Nanobody design against a LysR-type helix-turn-helix protein

The target, from Pararhodobacter oceanensis and possibly one domain of a longer protein: MNDAQRDYDIARLRTFVAIVKTGDLQAAAEQLKTSHAQVSVRLRSLEDHWGVELFKRTPSGMILTAAGAALLPKARAILAESNPNPIRKRHDPGG

The starting nanobody: DVQLVESGGGLVQPGGSLRLSCAASESKFISKGMAWYRQGPGEQRELVAVINKHGNTLYADSVKGRFTISRDNAKNMVYLLMSNLRPEDTAVYYCNRNSRGPWGQGTQVTVSS

The predicted pose of the binder on its target:
Amino acid sequence: MNDAQRDYDIARLRTFVAIVKTGDLQAAAEQLKTSHAQVSVRLRSLEDHWGVELFKRTPSGMILTAAGAALLPKARAILAESNPNPIRKRHDPGG
Amino acid sequence: DVQLVESGGGLVQPGGSLRLSCAASESKFISKGMAWYRQGPGEQRELVAVINKHGNTLYADSVKGRFTISRDNAKNMVYLLMSNLRPEDTAVYYCNRNSRGPWGQGTQVTVSS
């Protein structure tokens, strides 16, 4: 595995996006069908690799930092490319 | 303990440019990801730009297209090239690996006519 692939590890990016969607580490773990510990490890690993915090922990849950907000569109683009069966409802005019 | 030294700040007119530099006393500190943060008067410290150990970058929306973060691993330096500066960019600028510290004294950038 080369170093560039480590920046874009699919499991870590999926974990990041799940935390964004759910706002909570436990809820992200449930969505991903994995443990809270695994979610925490993946998030810590991603934050260590980038050298910045991606979330702030607040009483109401996990909130993106500015770095997290900057990473999010890149994470989504990478996950879309890695999805062998893209969203079947591509045509979605909102209603 | 690691010491971080930011330099290159100063007084500049709107539209001007500056290049900030960041050195760490321990070379291993910079070999991972590094970031620039800034804190304006009465404001919380906020992220400006990130560069990871592979050279991939992230930018805050407010500086995207105007600022460039870069690194020189041989010299253990990280840089922030700031172009088209605006009064809103006035702040003390800090480099760091994460948002918790240790923090240096920072370098003051003042954009004023």

The site comprises target helix residues Glu47 to Trp50, Ala66, Ala67, Ala70, Leu71 and Lys74, plus the loop from Gly51 to Glu53. Initially, the binder's CDR2 gathers around target Trp50, while its CDR3 holds target Glu53. Each chain is numbered sequentially, without antibody conventions, and all changes are to the binder. Every structure and outcome here is a computed prediction, not a measurement.

1. Asn98, in CDR3, only grazes target Gly51. What does N98F do? Result: The variant scores far above the start and becomes the current lead. Phe98 lies against target Glu47, Gly51, Val52 and Glu53, with a backbone-to-backbone hydrogen bond to Gly51. Binder Arg97 gains a salt bridge and a hydrogen bond to target Asp48, and binder Ser99 a backbone bond to Glu53. The ring probably seats CDR3 against the target loop.

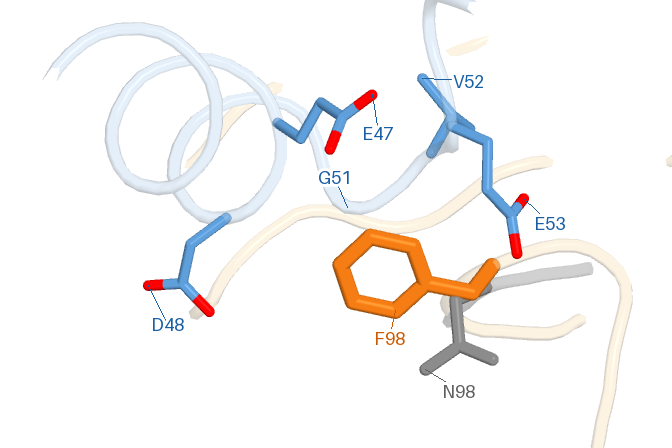
N98F, old side chain gray and new orange, with target Glu47, Asp48 and Gly51 to Glu53 in blue. The close-ups each come from a single predicted structure, whose polar contacts are dashed; the text goes by what most predictions agree on, which may be fewer bonds.

2. Ala35, in CDR1, brushes target Val52. How does A35W fare? Result: It scores far below the current lead, with no reliable pose. Tryptophan may be too bulky here.

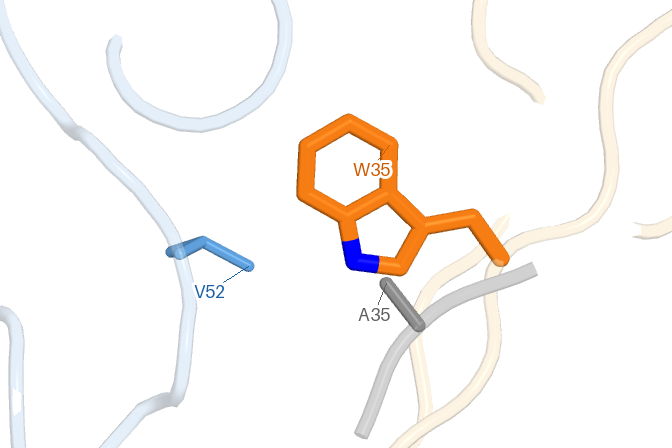
A35W beside target Val52.

3. Asn52, in CDR2, hydrogen-bonds to target His49 and rests against it and Trp50. Would N52F suit these aromatic neighbours? Result: The variant scores far below the lead and cannot be placed confidently. Phenylalanine adds bulk and cannot make that side-chain bond, and either could matter.

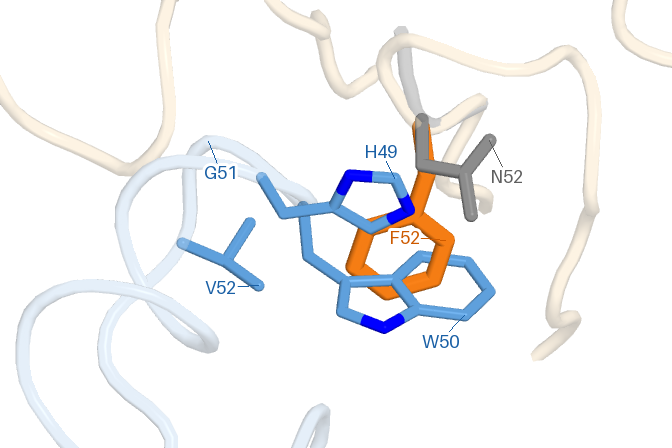
N52F laid onto the earlier pose, with target His49 to Val52.

4. Lys53, in CDR2, leans on target His49, and their backbones share a hydrogen bond. What follows from K53A? Result: Scoring above the lead, this variant replaces it. Ala53 keeps the bond but sheds the side-chain contact. The long, charged lysine may have been a burden, though the contacts do not show why.

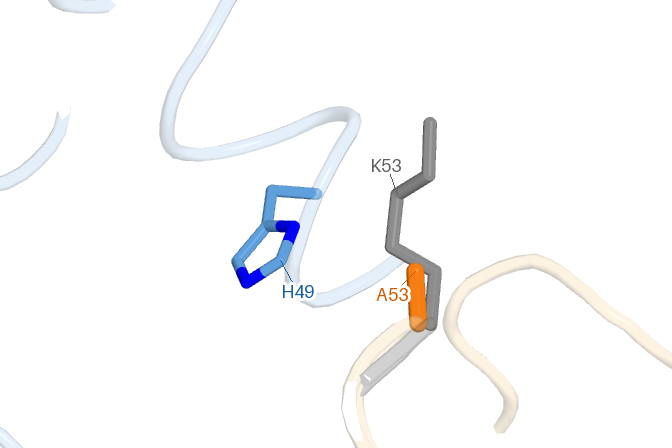
K53A beside target His49.

5. Ala53 holds target His49 through the backbone alone. Does A53Q make a difference? Result: The two score about level, so alanine stays. Gln53 touches His49 but loses the backbone bond, perhaps an even trade.

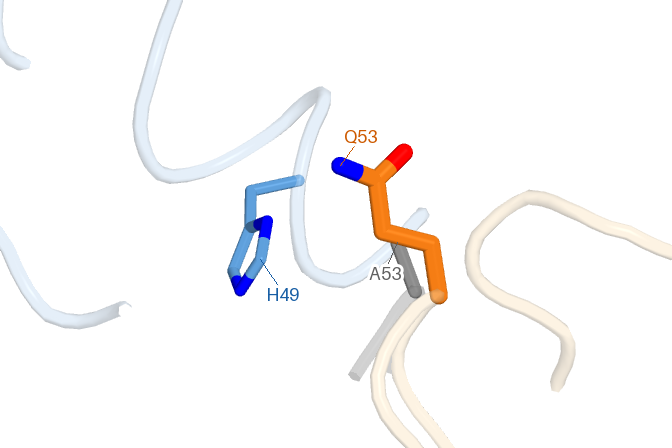
A53Q beside target His49.

6. Ile51, in CDR2, skims target Trp50, while Ser99 bonds to target Glu53 through backbone and side chain. What happens with I51Y and S99N together? Result: The pair scores far below the lead and yields no dependable pose. Crowding or disturbed bonding is plausible, but neither change can be singled out.

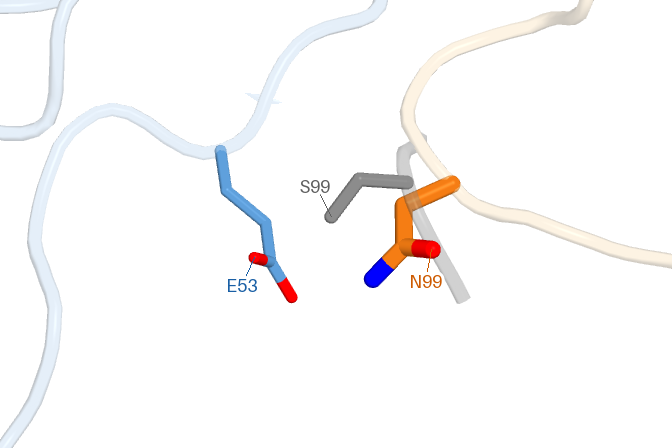
S99N beside target Glu53.

7. Gly33, in CDR1, lightly touches target Asp48 to Gly51, and Ser99 holds Glu53. How do G33A and S99R combine? Result: With both, the design scores far below the lead, and its placement is uncertain. Each adds size close to the target, so either could interfere.

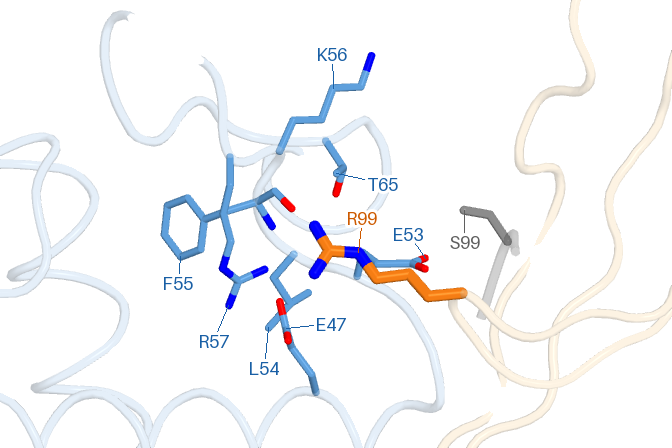
S99R laid onto the earlier pose, with target residues including Glu47, Glu53 and Arg57.

8. Asn52 bonds to target His49 and touches Trp50, while CDR3's Asn96 just reaches target Gly51. What comes of N52S with N96Y? Result: This variant scores far below the lead. Ser52 keeps only the Trp50 contact, and Tyr96 finds no stable partner. Binder Arg97 releases target Asp48, and Ser99 loses its backbone bond to Glu53. Both loops seem loosened, though the blame cannot be divided.

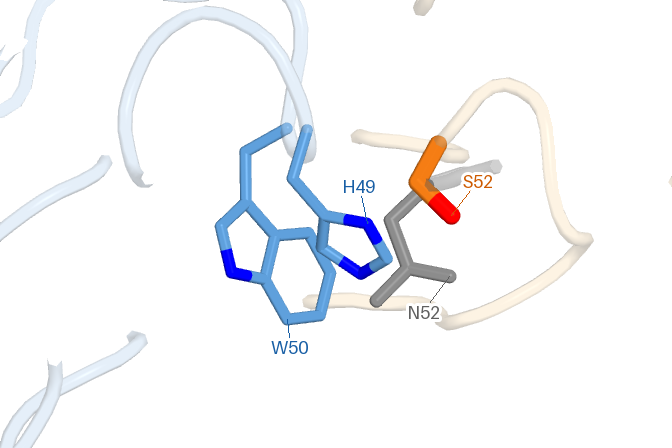
N52S beside target His49 and Trp50.

9. Met34, in CDR1, grazes target Trp50, while Phe98 covers target Glu47 and the loop. Where do M34Y and F98H leave the design? Result: It scores far below the lead. Tyr34 makes only faint contact, and His98 keeps the backbone bond to Gly51 without the packing. Binder Gly33 gains a backbone bond to target His49, but Arg97 and Ser99 lose their hydrogen bonds to the target. Poorer CDR3 seating is a possible cause, although Tyr34 may contribute.

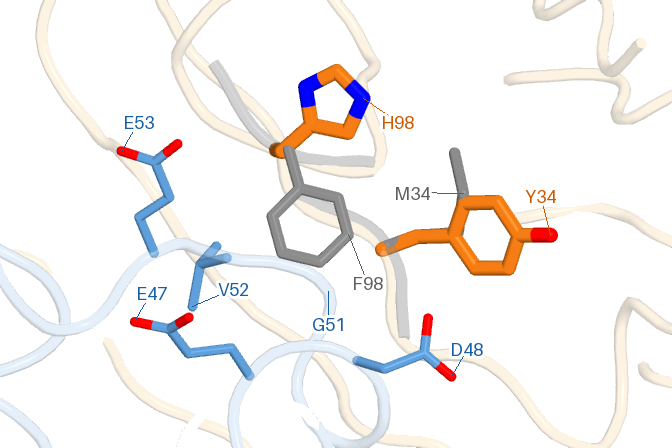
F98H and M34Y, with target Glu47, Asp48 and Gly51 to Glu53.

10. Asn52 bonds to target His49, and Ser99 to target Glu53. What about N52S with S99R? Result: The combination scores far below the lead. Arg99 forms a salt bridge with Glu53, but binder Arg100 loses its own. Ser52 retains only Trp50, and Arg97 loses its bond to the backbone of target Asp48. The new bridge apparently cannot offset these losses.

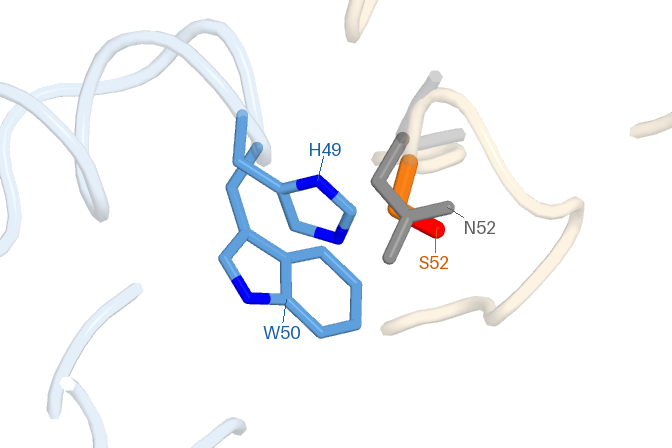
N52S with target His49 and Trp50.

11. Gly33 lies near target Asp48 to Gly51. How does G33R behave beside that acidic residue? Result: No convincing pose emerges, and the variant scores far below the lead. As with Ala33, there may be too little room for a side chain.

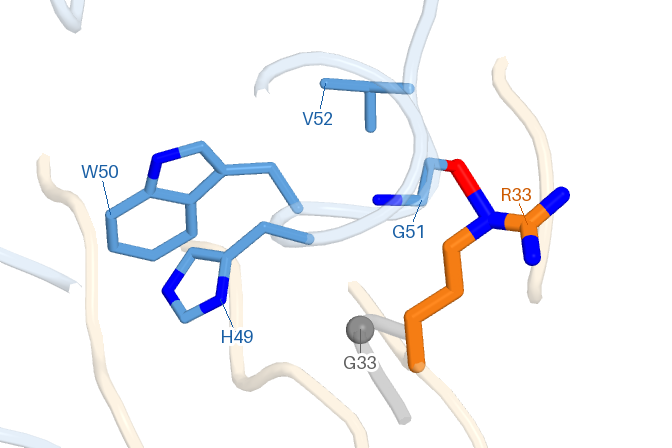
G33R with target His49 to Val52.

12. In the current lead's CDR2, His54 contacts target Met1, Gln5 and His49, hydrogen-bonding to Gln5, while Asn56 rests on target Trp50. What is the effect of H54G with N56G? Result: The variant scores above the lead and takes its place. Gly54 merely skims His49, and Gly56 Trp50, so the contacts do not explain the gain. Glycine may let the loop turn more easily, but the credit belongs to the pair.

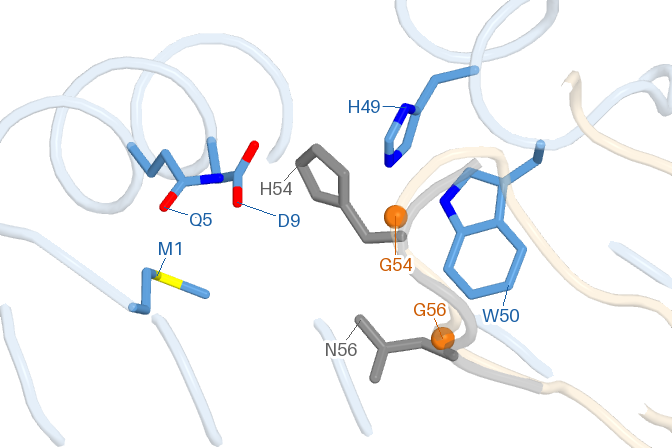
H54G and N56G, with target Met1, Gln5, Asp9, His49 and Trp50.

13. Ile51 makes only slight contact with target Trp50. Does I51F alter anything? Result: It scores below the lead. Phe51 reaches the target no better, and neighbouring Asn52 loses its bond to target His49. An aromatic ring here may distort CDR2, which would also fit the Tyr51 variant.

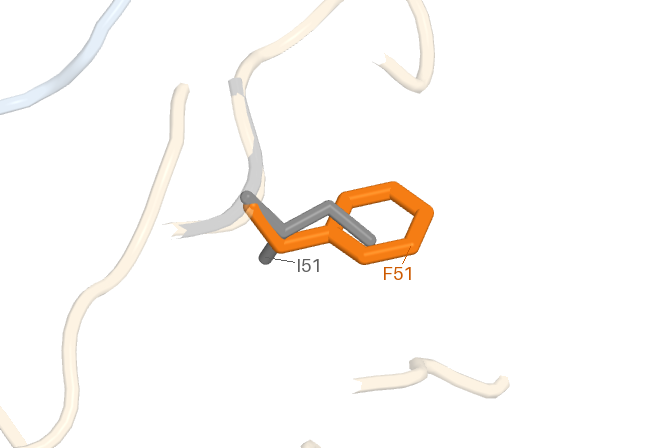
I51F, with no target residue near enough to draw.

14. Phe98 spans target Glu47 and Gly51 to Glu53. How does F98S compare? Result: Serine scores far below phenylalanine. It hardly reaches Gly51, and binder Arg97 loses its bond to the backbone of target Asp48. A small side chain probably leaves this surface uncovered.

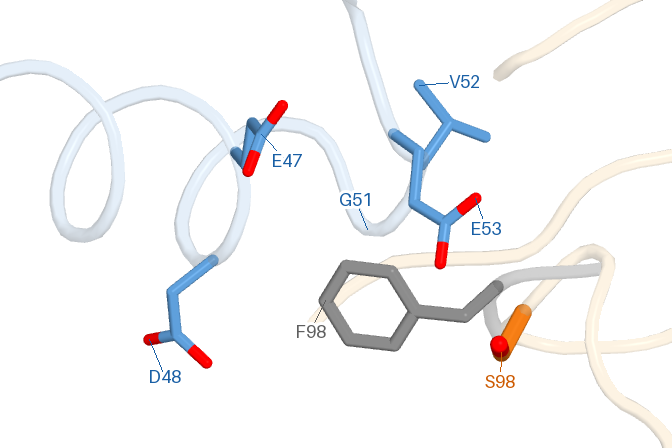
F98S with target Glu47, Asp48 and Gly51 to Glu53.

15. Besides packing, Phe98 bonds to the backbone of target Gly51. What does F98N, restoring the original residue, do now? Result: The variant scores far below the lead. Asn98 keeps that bond, touches target Val52 and bonds to its backbone. Binder Arg97 now lies against Gly51, but it and Ser99 lose their hydrogen bonds to the target. Polar bonds seem a poor substitute for the broad, nonpolar ring.

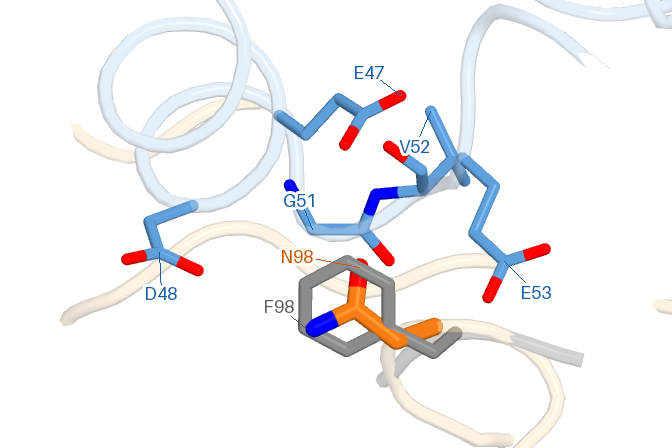
F98N with target Glu47, Asp48 and Gly51 to Glu53.

16. Ser99 hydrogen-bonds to target Glu53. What does S99R do alone? Result: It scores far below the lead. Arg99 presses against target Arg44, another positive charge, and binder Arg100 again loses its bridge to Glu53. Whether it lands on Glu53 or Arg44, this long side chain appears to disrupt the arrangement serine supports.

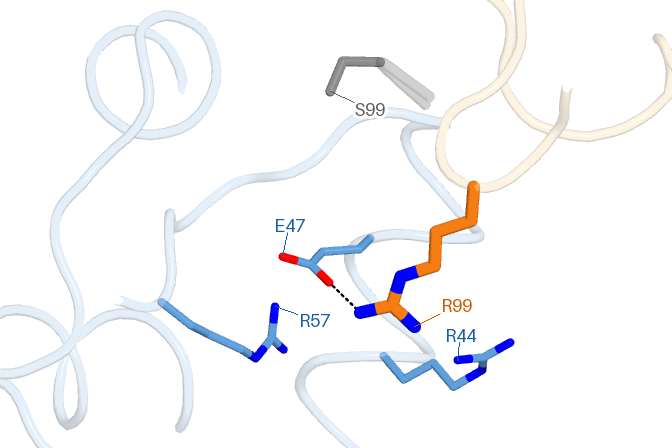
S99R with the old binder laid onto the new pose, showing target Arg44, Glu47 and Arg57.

17. Arg97 forms a salt bridge with target Asp48 and bonds to its backbone. How does R97Y fare? Result: Tyrosine scores far below arginine. It only brushes target Gly51, and binder Ser99 loses its bonds to Glu53. The charge pair probably helps anchor the rest of CDR3.

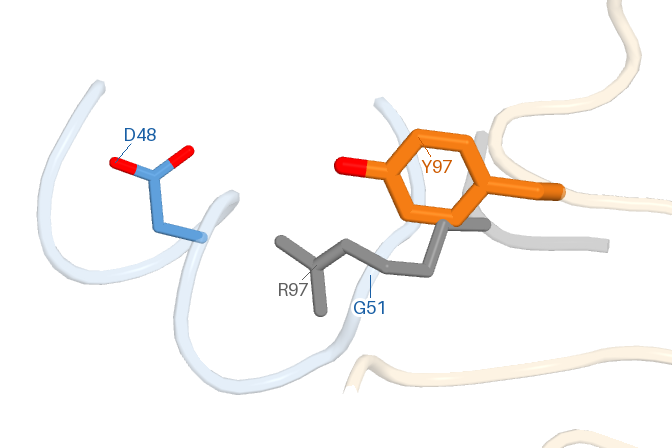
R97Y with target Asp48 and Gly51.

The best design is variant 12, carrying N98F, K53A, H54G and N56G. It scores far above the start, with a confidently predicted interface: DVQLVESGGGLVQPGGSLRLSCAASESKFISKGMAWYRQGPGEQRELVAVINAGGGTLYADSVKGRFTISRDNAKNMVYLLMSNLRPEDTAVYYCNRFSRGPWGQGTQVTVSS

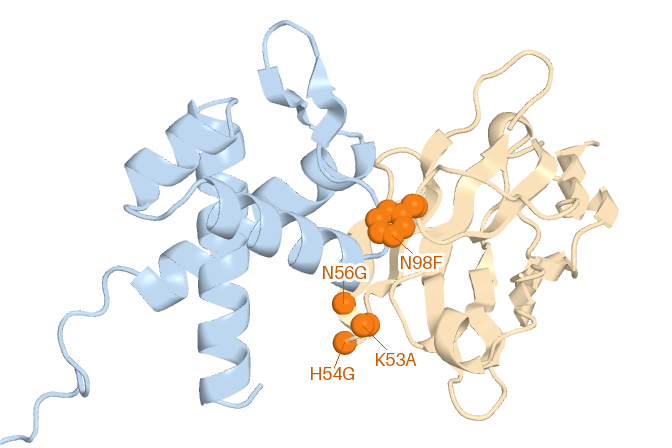
The final complex, target pale blue and binder pale orange, with side chains that differ from the start as orange spheres.

The predictions favor a CDR3 fitted closely to the target's acidic residues and loop: positive Arg97 for Asp48, nonpolar, aromatic Phe98 across Glu47 and Gly51 to Glu53, and small, polar Ser99 with positive Arg100 for Glu53. In CDR2, they favor Asn52 bonding to target His49, alanine or glutamine at 53, and glycines together at 54 and 56.

Other modelled contacts were never varied. Binder Leu47 meets target Ala66 and Ala67, and binder Val50 and Leu58 cover the hydrophobic surface around target Trp50. The backbone of binder Thr57 bonds to target Lys74.

The predictions argue against bulk at binder positions 33, 35, 51 and 52, small polar residues at 98, arginine at 99, and losing the charge at 97.